# Fitting a helical minibinder to the strands of a thermonuclease

How does a helix grip a patch that is both greasy and charged? On this thermonuclease family protein from Aliarcobacter, isoleucine, leucine and tyrosine side chains lie among lysines, an arginine and a histidine. A binder has to cover the hydrocarbon without stranding the polar groups.

Target sequence: MRFLLICLVFIINIYANEIKGKVIHISDGDTIYVLTPQREKYKIRLNDIDAPENKQAFGNKSKENLKKYIYNKNVSVLYNSKDKYGRILGTVYLNNQDINLQQLKDGFAWVYKKYSKNIIYYKAEKEA

Starting binder, 64 residues: QPSPAERRRREEVSRPLFGIIEAIERMLAALAEEDSPDPATEEVARQLRVLYEQTWEVIMELVQ

Every structure and binding effect here is a computational prediction, not something measured in a laboratory.

At the start, the binder's first helix lies across the target's Ile24, His25 and Tyr33, while its second reaches toward Leu35, Arg39 and Lys41. Each design is built from, and compared with, the best design so far. Substitutions are always in the binder.

## 1. Positions 53, 56 and 60

Problem: What happens on the second helix with aspartate in place of Glu53, tyrosine in place of Trp56 and alanine in place of Met60?

Solution: Predicted affinity is lower. Asp53 keeps the salt bridge to the target's Lys41, but Tyr56 loses tryptophan's packing against the target's Ile24 and Tyr33. Ala60 only grazes the target's Leu35 and Arg39, which methionine covered. Reduced hydrophobic cover is the likely cost, and the starting design stays.

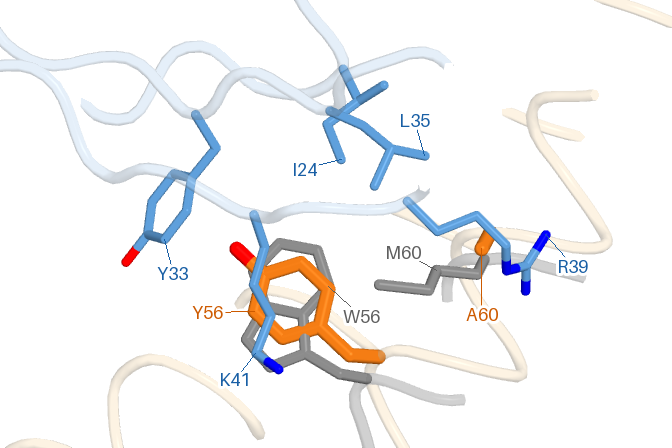
Tyrosine in place of Trp56 and alanine in place of Met60 near target Ile24, Tyr33, Leu35, Arg39 and Lys41, with old side chains gray, new ones orange and the target blue. The close-ups each come from a single predicted structure, whose polar contacts are dashed; the text counts only contacts that most of the models share.

## 2. Position 15

Problem: How does the first helix fare with glutamine in place of Arg15?

Solution: Predicted affinity increases, and the substitution is kept. Arginine had no steady contact, and glutamine just brushes the target's His25. That explains little, though shedding a positive charge near a lysine-rich surface may help.

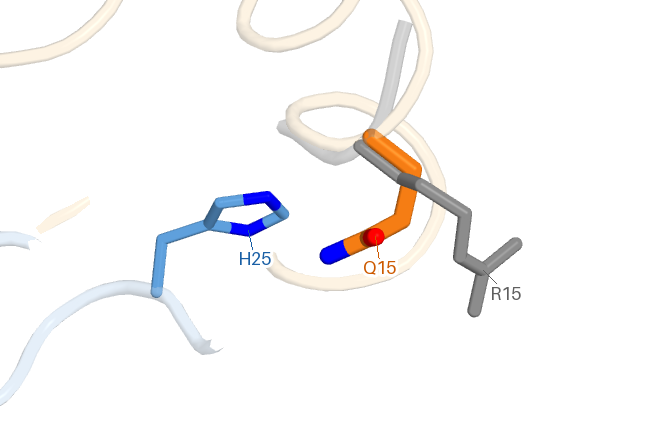
Glutamine in place of Arg15, beside target His25.

## 3. Positions 16 and 27

Problem: What follows from glutamate in place of Pro16 and arginine in place of Met27, both on the first helix?

Solution: The modelled interface improves, and both carry forward. Neither position steadily touches the target, but Gln15 now hydrogen-bonds to the target's His25, Tyr71 and Ile24 backbone, while the binder's Ala29 leaves the target's Tyr85. Removing a proline may regularize the helix beside Gln15, although the two substitutions cannot be separated.

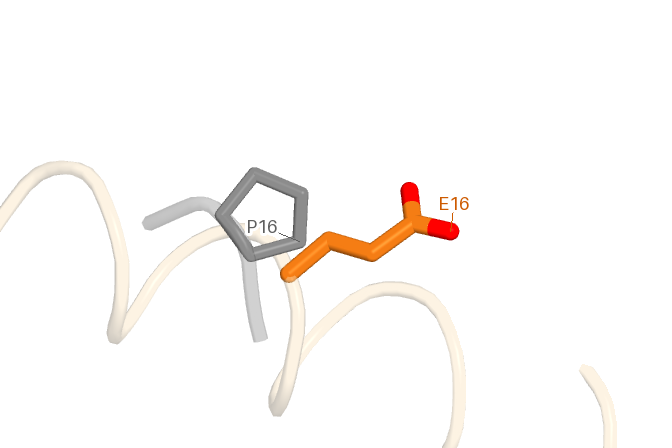
Glutamate in place of Pro16, with no target residue close enough to draw.

## 4. Positions 44, 56 and 60

Problem: How does the second helix respond to leucine in place of Val44, phenylalanine in place of Trp56 and isoleucine in place of Met60?

Solution: Predicted affinity is higher, making this the best design so far. Leu44 makes no steady contact. Phe56 preserves tryptophan's packing against the target's Ile24, Tyr33 and Lys41, while Ile60 narrows its contact to the target's Leu35.

The target's Arg39, formerly against methionine, gains a salt bridge from Glu61 and a hydrogen bond from Gln64. Glu22 also gains a hydrogen bond to the target's His25. More compact side chains may let these polar partners meet, but the credit belongs to the set.

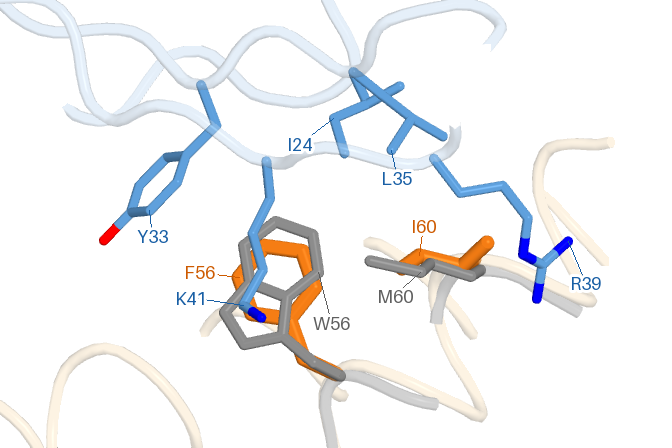
Phenylalanine in place of Trp56 and isoleucine in place of Met60, near target Ile24, Tyr33, Leu35, Arg39 and Lys41.

## 5. Positions 11, 22 and 60

Problem: What about tryptophan in place of Glu11, asparagine in place of Glu22 and tryptophan in place of Ile60?

Solution: The modelled interface deteriorates sharply. Trp11 retains the packing and hydrogen bond with the target's Tyr71, but Asn22 trades hydrogen bonds to the target's His25 and Ser27 for one to Tyr33. Trp60 spreads onto the target's Arg39, which loses its bond to Gln64, and Phe56 leaves the target's Ile24. Added bulk may be displacing useful contacts.

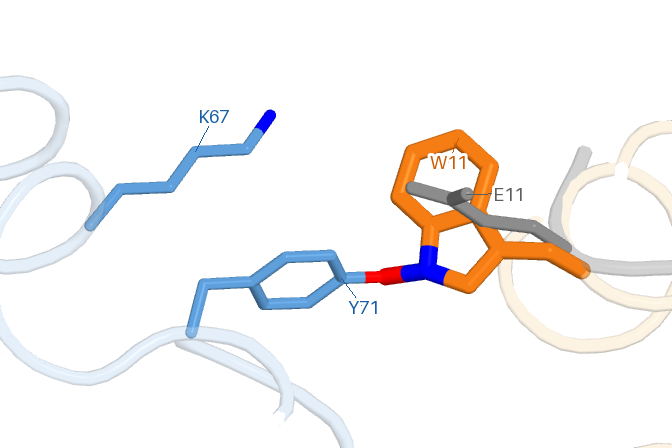
Tryptophan in place of Glu11, near target Lys67 and Tyr71.

## 6. Positions 11 and 18

Problem: What comes of phenylalanine in place of Glu11 and threonine in place of Phe18, on the first helix?

Solution: Predicted affinity is far lower, and the binder has no reliable modelled placement. Phe18 had rested on the target's Ile24, His25 and Tyr33, a span threonine probably cannot cover. Phenylalanine also cannot make Glu11's hydrogen bond to the target's Tyr71, so either substitution may contribute.

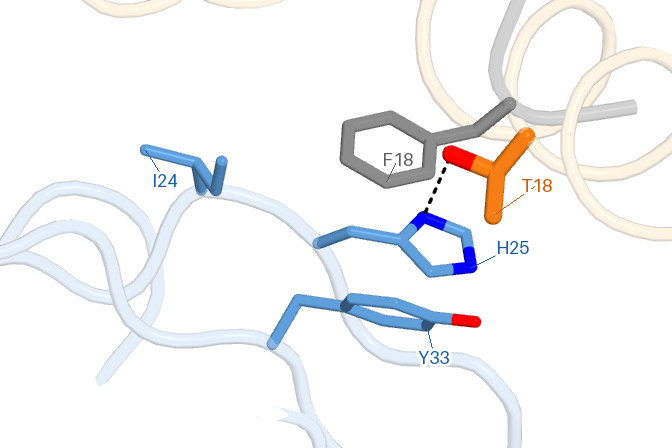
Threonine in place of Phe18, near target Ile24, His25 and Tyr33.

## 7. Positions 22, 33 and 52

Problem: What is the effect of aspartate in place of both Glu22 and Glu33, with lysine in place of Tyr52?

Solution: Predicted affinity decreases. Asp22, one carbon shorter than glutamate, no longer hydrogen-bonds to the target's His25 and Ser27. Asp33 has no steady partner, Lys52 gives up tyrosine's light touch on the target's Tyr33 and Lys41, and Phe56 slips off the target's Ile24. Lost reach at position 22 is one plausible cause.

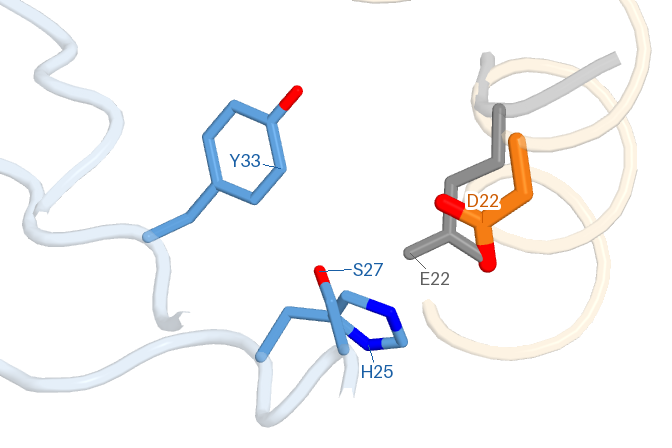
Aspartate in place of Glu22, near target His25, Ser27 and Tyr33.

## 8. Positions 25 and 33

Problem: How does the first helix take aspartate in place of both Glu25 and Glu33?

Solution: Predicted affinity is about the same, so neither is adopted. Asp25 keeps the hydrogen bond to the target's Tyr33 and the salt bridge to Lys43, suggesting that either acid can reach. Asp33 adds a salt bridge to the target's Lys84 and a hydrogen bond to Tyr85, with no evident net benefit.

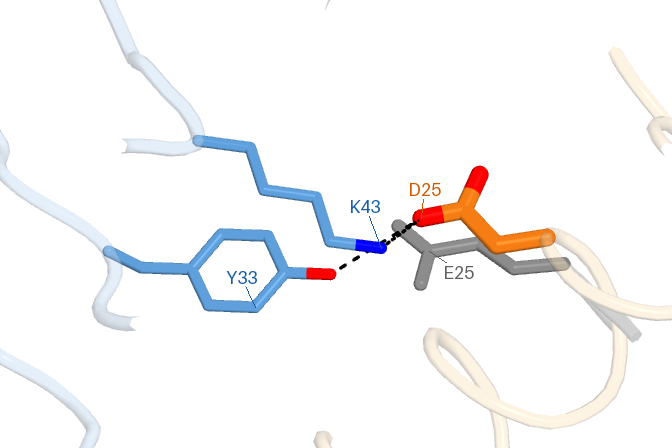
Aspartate in place of Glu25, beside target Tyr33 and Lys43.

## 9. Positions 11, 21 and 22

Problem: What happens with histidine in place of Glu11, valine in place of Ile21 and aspartate in place of Glu22?

Solution: The modelled interface deteriorates. His11 keeps the contacts with the target's Tyr71, and Val21 skims the target's Tyr33 as isoleucine did. The clearest change is again Asp22 losing the hydrogen bonds to the target's His25 and Ser27, which suggests that length matters here.

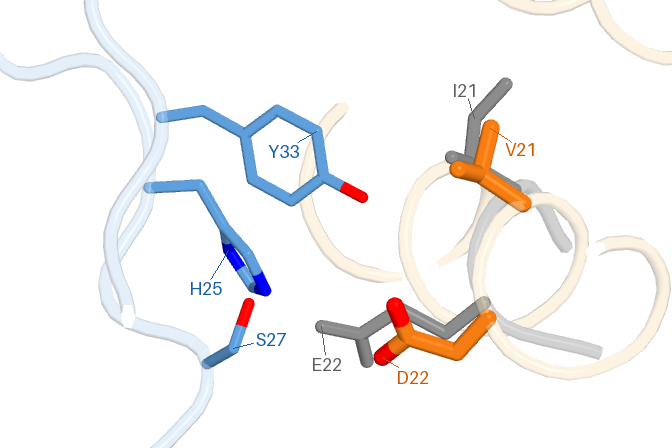
Aspartate in place of Glu22 and valine in place of Ile21, near target His25, Ser27 and Tyr33.

## 10. Positions 15, 22 and 25

Problem: What follows from phenylalanine in place of Gln15, glutamine in place of Glu22 and aspartate in place of Glu25?

Solution: Predicted affinity falls steeply, with no dependable binding arrangement. Phenylalanine cannot reproduce Gln15's hydrogen bonds, and Gln22 removes a charge beside the target's His25. Since Asp25 was tolerated in design 8, the other two are the likelier causes.

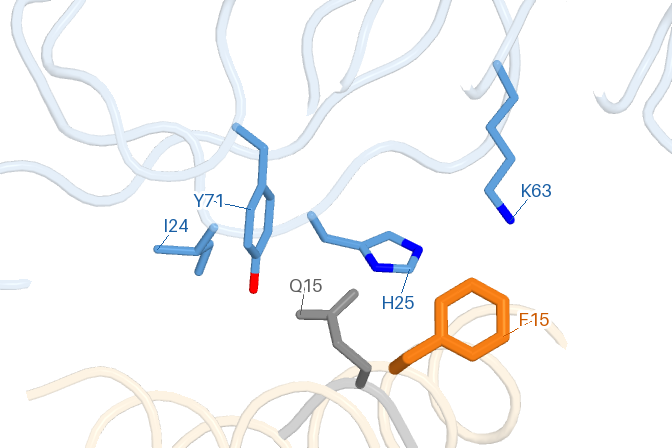
Phenylalanine in place of Gln15, near target Ile24, His25, Lys63 and Tyr71.

## 11. Position 40

Problem: Does glutamate in place of Ala40, on the second helix, make a difference?

Solution: Predicted affinity is essentially unchanged, and alanine stays. Neither residue steadily contacts the target, so the new charge has no apparent partner there.

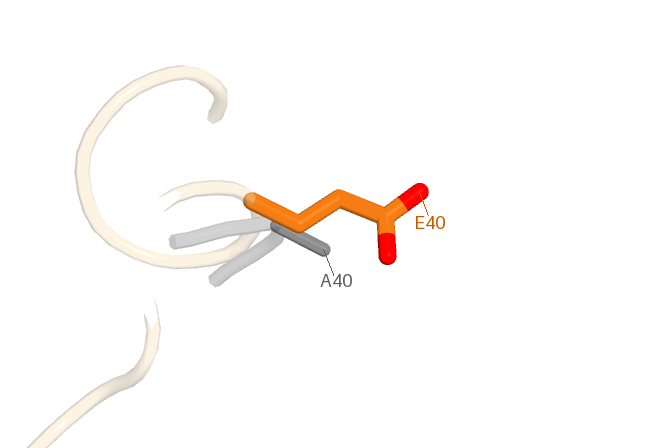
Glutamate in place of Ala40, with no target residue close enough to draw.

## 12. Positions 54, 56 and 60

Problem: How does the second helix fare with glutamate in place of Gln54, tyrosine in place of Phe56 and glutamine in place of Ile60?

Solution: Predicted affinity is lower. Position 54 remains out of contact. Tyr56 holds the target's Tyr33 and Lys41 but misses Ile24, as in design 1, while Gln60 sets a polar amide against the target's Leu35. Both probably suit this greasy patch less well.

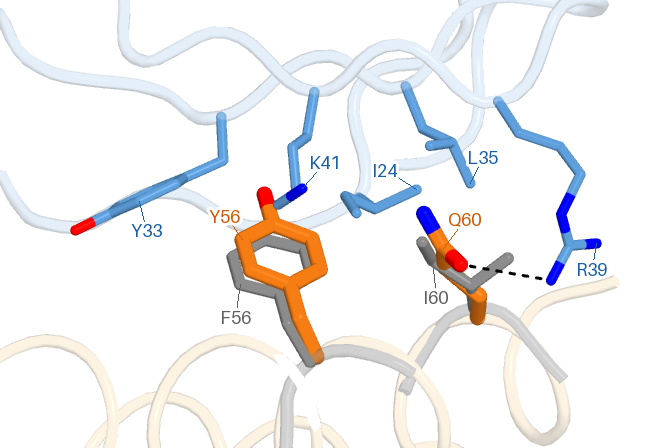
Tyrosine in place of Phe56 and glutamine in place of Ile60, near target Ile24, Tyr33, Leu35, Arg39 and Lys41.

## 13. Position 25

Problem: What does lysine in place of Glu25 do on the first helix?

Solution: Predicted affinity decreases greatly. Lys25 still hydrogen-bonds to the target's Tyr33, but the salt bridge to Lys43 becomes a meeting of positive charges. Farther along, Gln15 loses its bonds to the target's Ile24 and His25, and Glu11 swaps its hydrogen bond to the target's Tyr71 for a salt bridge to Lys67. Repulsion from this single substitution seems to unsettle the helix.

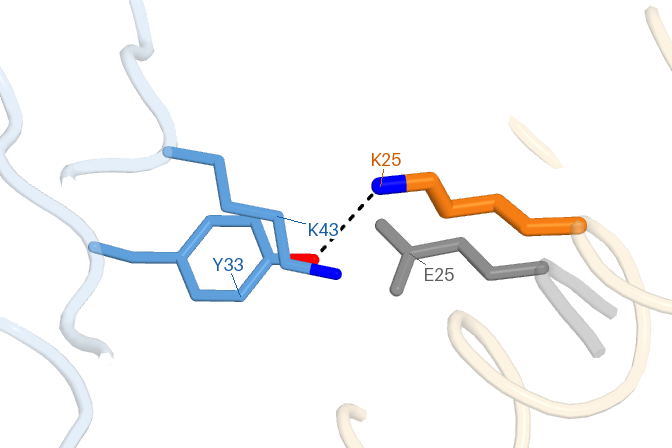
Lysine in place of Glu25, beside target Tyr33 and Lys43.

## 14. Positions 11, 22 and 63

Problem: What about isoleucine in place of Glu11, valine in place of Glu22 and histidine in place of Val63?

Solution: The modelled interface deteriorates. Ile11 packs against the target's Tyr71 without a hydrogen bond, and Val22 merely grazes the target's Ser27. His63 stays on the target's Ile24 but loses the backbone hydrogen bond to Lys22. Each position forfeits polar bonding, so the cost may be shared.

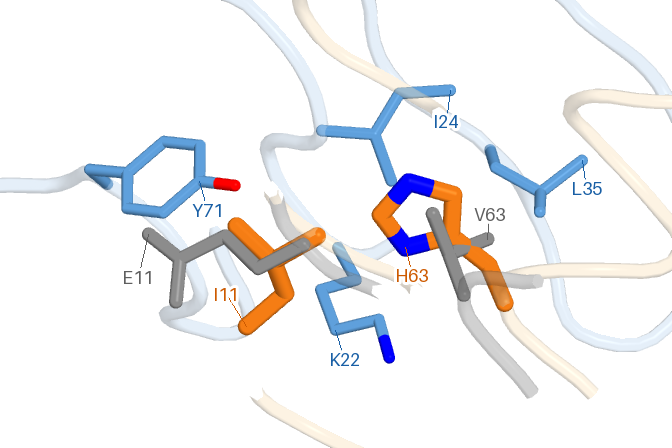
Histidine in place of Val63 and isoleucine in place of Glu11, near target Lys22, Ile24, Leu35 and Tyr71.

## 15. Positions 23 and 33

Problem: How does the first helix respond to proline in place of Ala23 and aspartate in place of Glu33?

Solution: Predicted affinity holds roughly level, and neither is kept. Position 23 stays clear of the target, while Asp33 again engages the target's Lys84 and Tyr85. These peripheral contacts may be worth little, or may offset strain from proline.

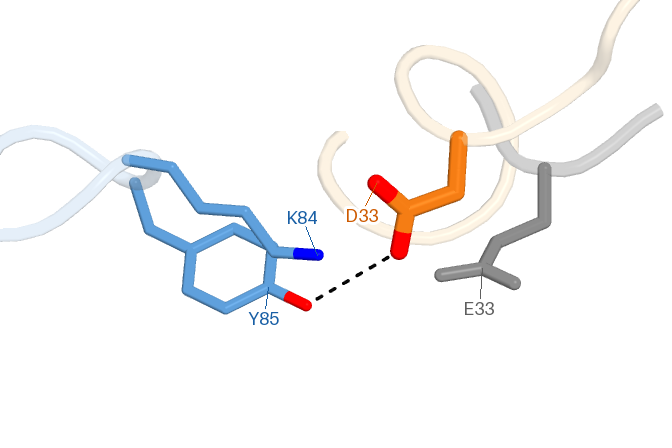
Aspartate in place of Glu33, beside target Lys84 and Tyr85.

## 16. Position 36

Problem: What comes of aspartate in place of Ser36, in the loop between the helices?

Solution: The modelled interface is much the same, so serine remains. Neither side chain makes steady contact with the target.

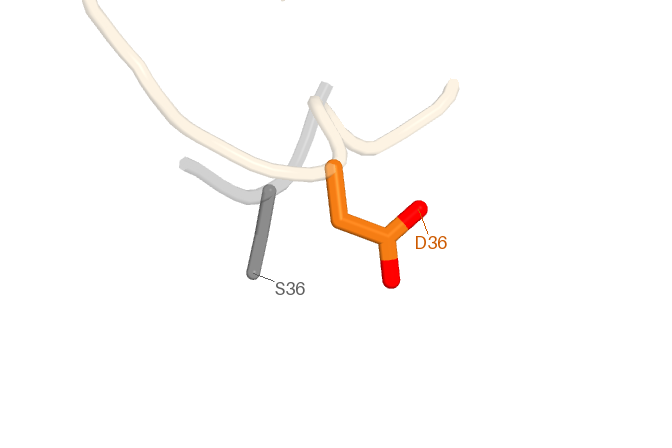
Aspartate in place of Ser36, with no target residue close enough to draw.

## 17. Positions 18 and 56

Problem: What is the effect of methionine in place of both Phe18 and Phe56?

Solution: Predicted affinity decreases. Met18 keeps the target's His25 and Tyr33, Met56 keeps only Lys41, and both abandon Ile24. Tyr52 gains a hydrogen bond to the target's Lys41, but Glu53's salt bridge to it disappears, as does Gln64's bond to the target's Arg39. Flexible chains appear to cover this surface less well than flat rings.

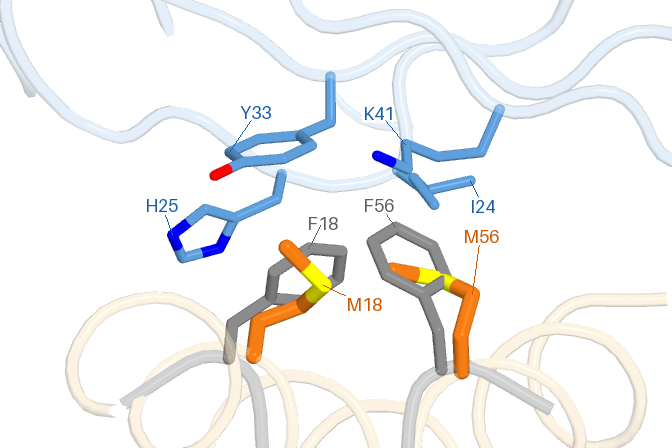
Methionine in place of Phe18 and Phe56, near target Ile24, His25, Tyr33 and Lys41.

## 18. Positions 15, 18 and 22

Problem: What happens with glycine in place of Gln15, isoleucine in place of Phe18 and valine in place of Glu22?

Solution: Predicted affinity is much lower, and no trustworthy placement emerges. The first helix loses an aromatic ring and the hydrogen-bonding side chains flanking it, all of which met the target's His25. Their separate costs cannot be told apart.

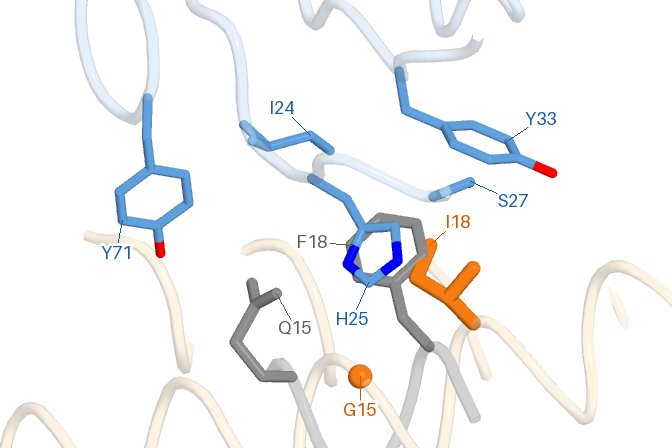
Isoleucine in place of Phe18 and glycine in place of Gln15, near target Ile24, His25, Ser27, Tyr33 and Tyr71.

## What this target wants

The overall best is design 4, which carries Gln15, Glu16, Arg27, Leu44, Phe56 and Ile60. Its interface is confidently modelled, and its predicted affinity is far higher than the starting binder's.

Final sequence: QPSPAERRRREEVSQELFGIIEAIERRLAALAEEDSPDPATEELARQLRVLYEQTFEVIIELVQ

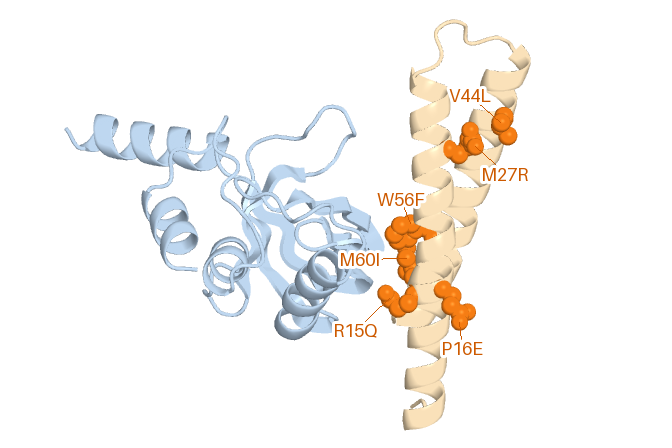
The final complex, with the target pale blue, the binder pale orange and side chains that differ from the start as orange spheres.

The predictions favor a hydrophobic center: phenylalanines at binder positions 18 and 56 over the target's Ile24 and Tyr33, with compact Ile60 on the target's Leu35 and Val63 on its Ile24.

Around that center, they favor polar side chains of suitable reach. Gln15 bonds to the target's Ile24 backbone, His25 and Tyr71, with Glu11 also on Tyr71, and Glu22 spans the target's His25 and Ser27. Acids at binder positions 25, 53 and 61 meet the target's Lys43, Lys41 and Arg39 respectively, and Gln64 also bonds to that arginine.

The clearest thing to avoid is a positive charge at binder position 25. The predictions also disfavor designs that shorten Glu22, strip Gln15 of its hydrogen bonds, replace either phenylalanine with a nonaromatic residue, put tyrosine at 56, or make position 60 tiny, polar or very bulky. Those lessons are less certain, because the substitutions came in groups.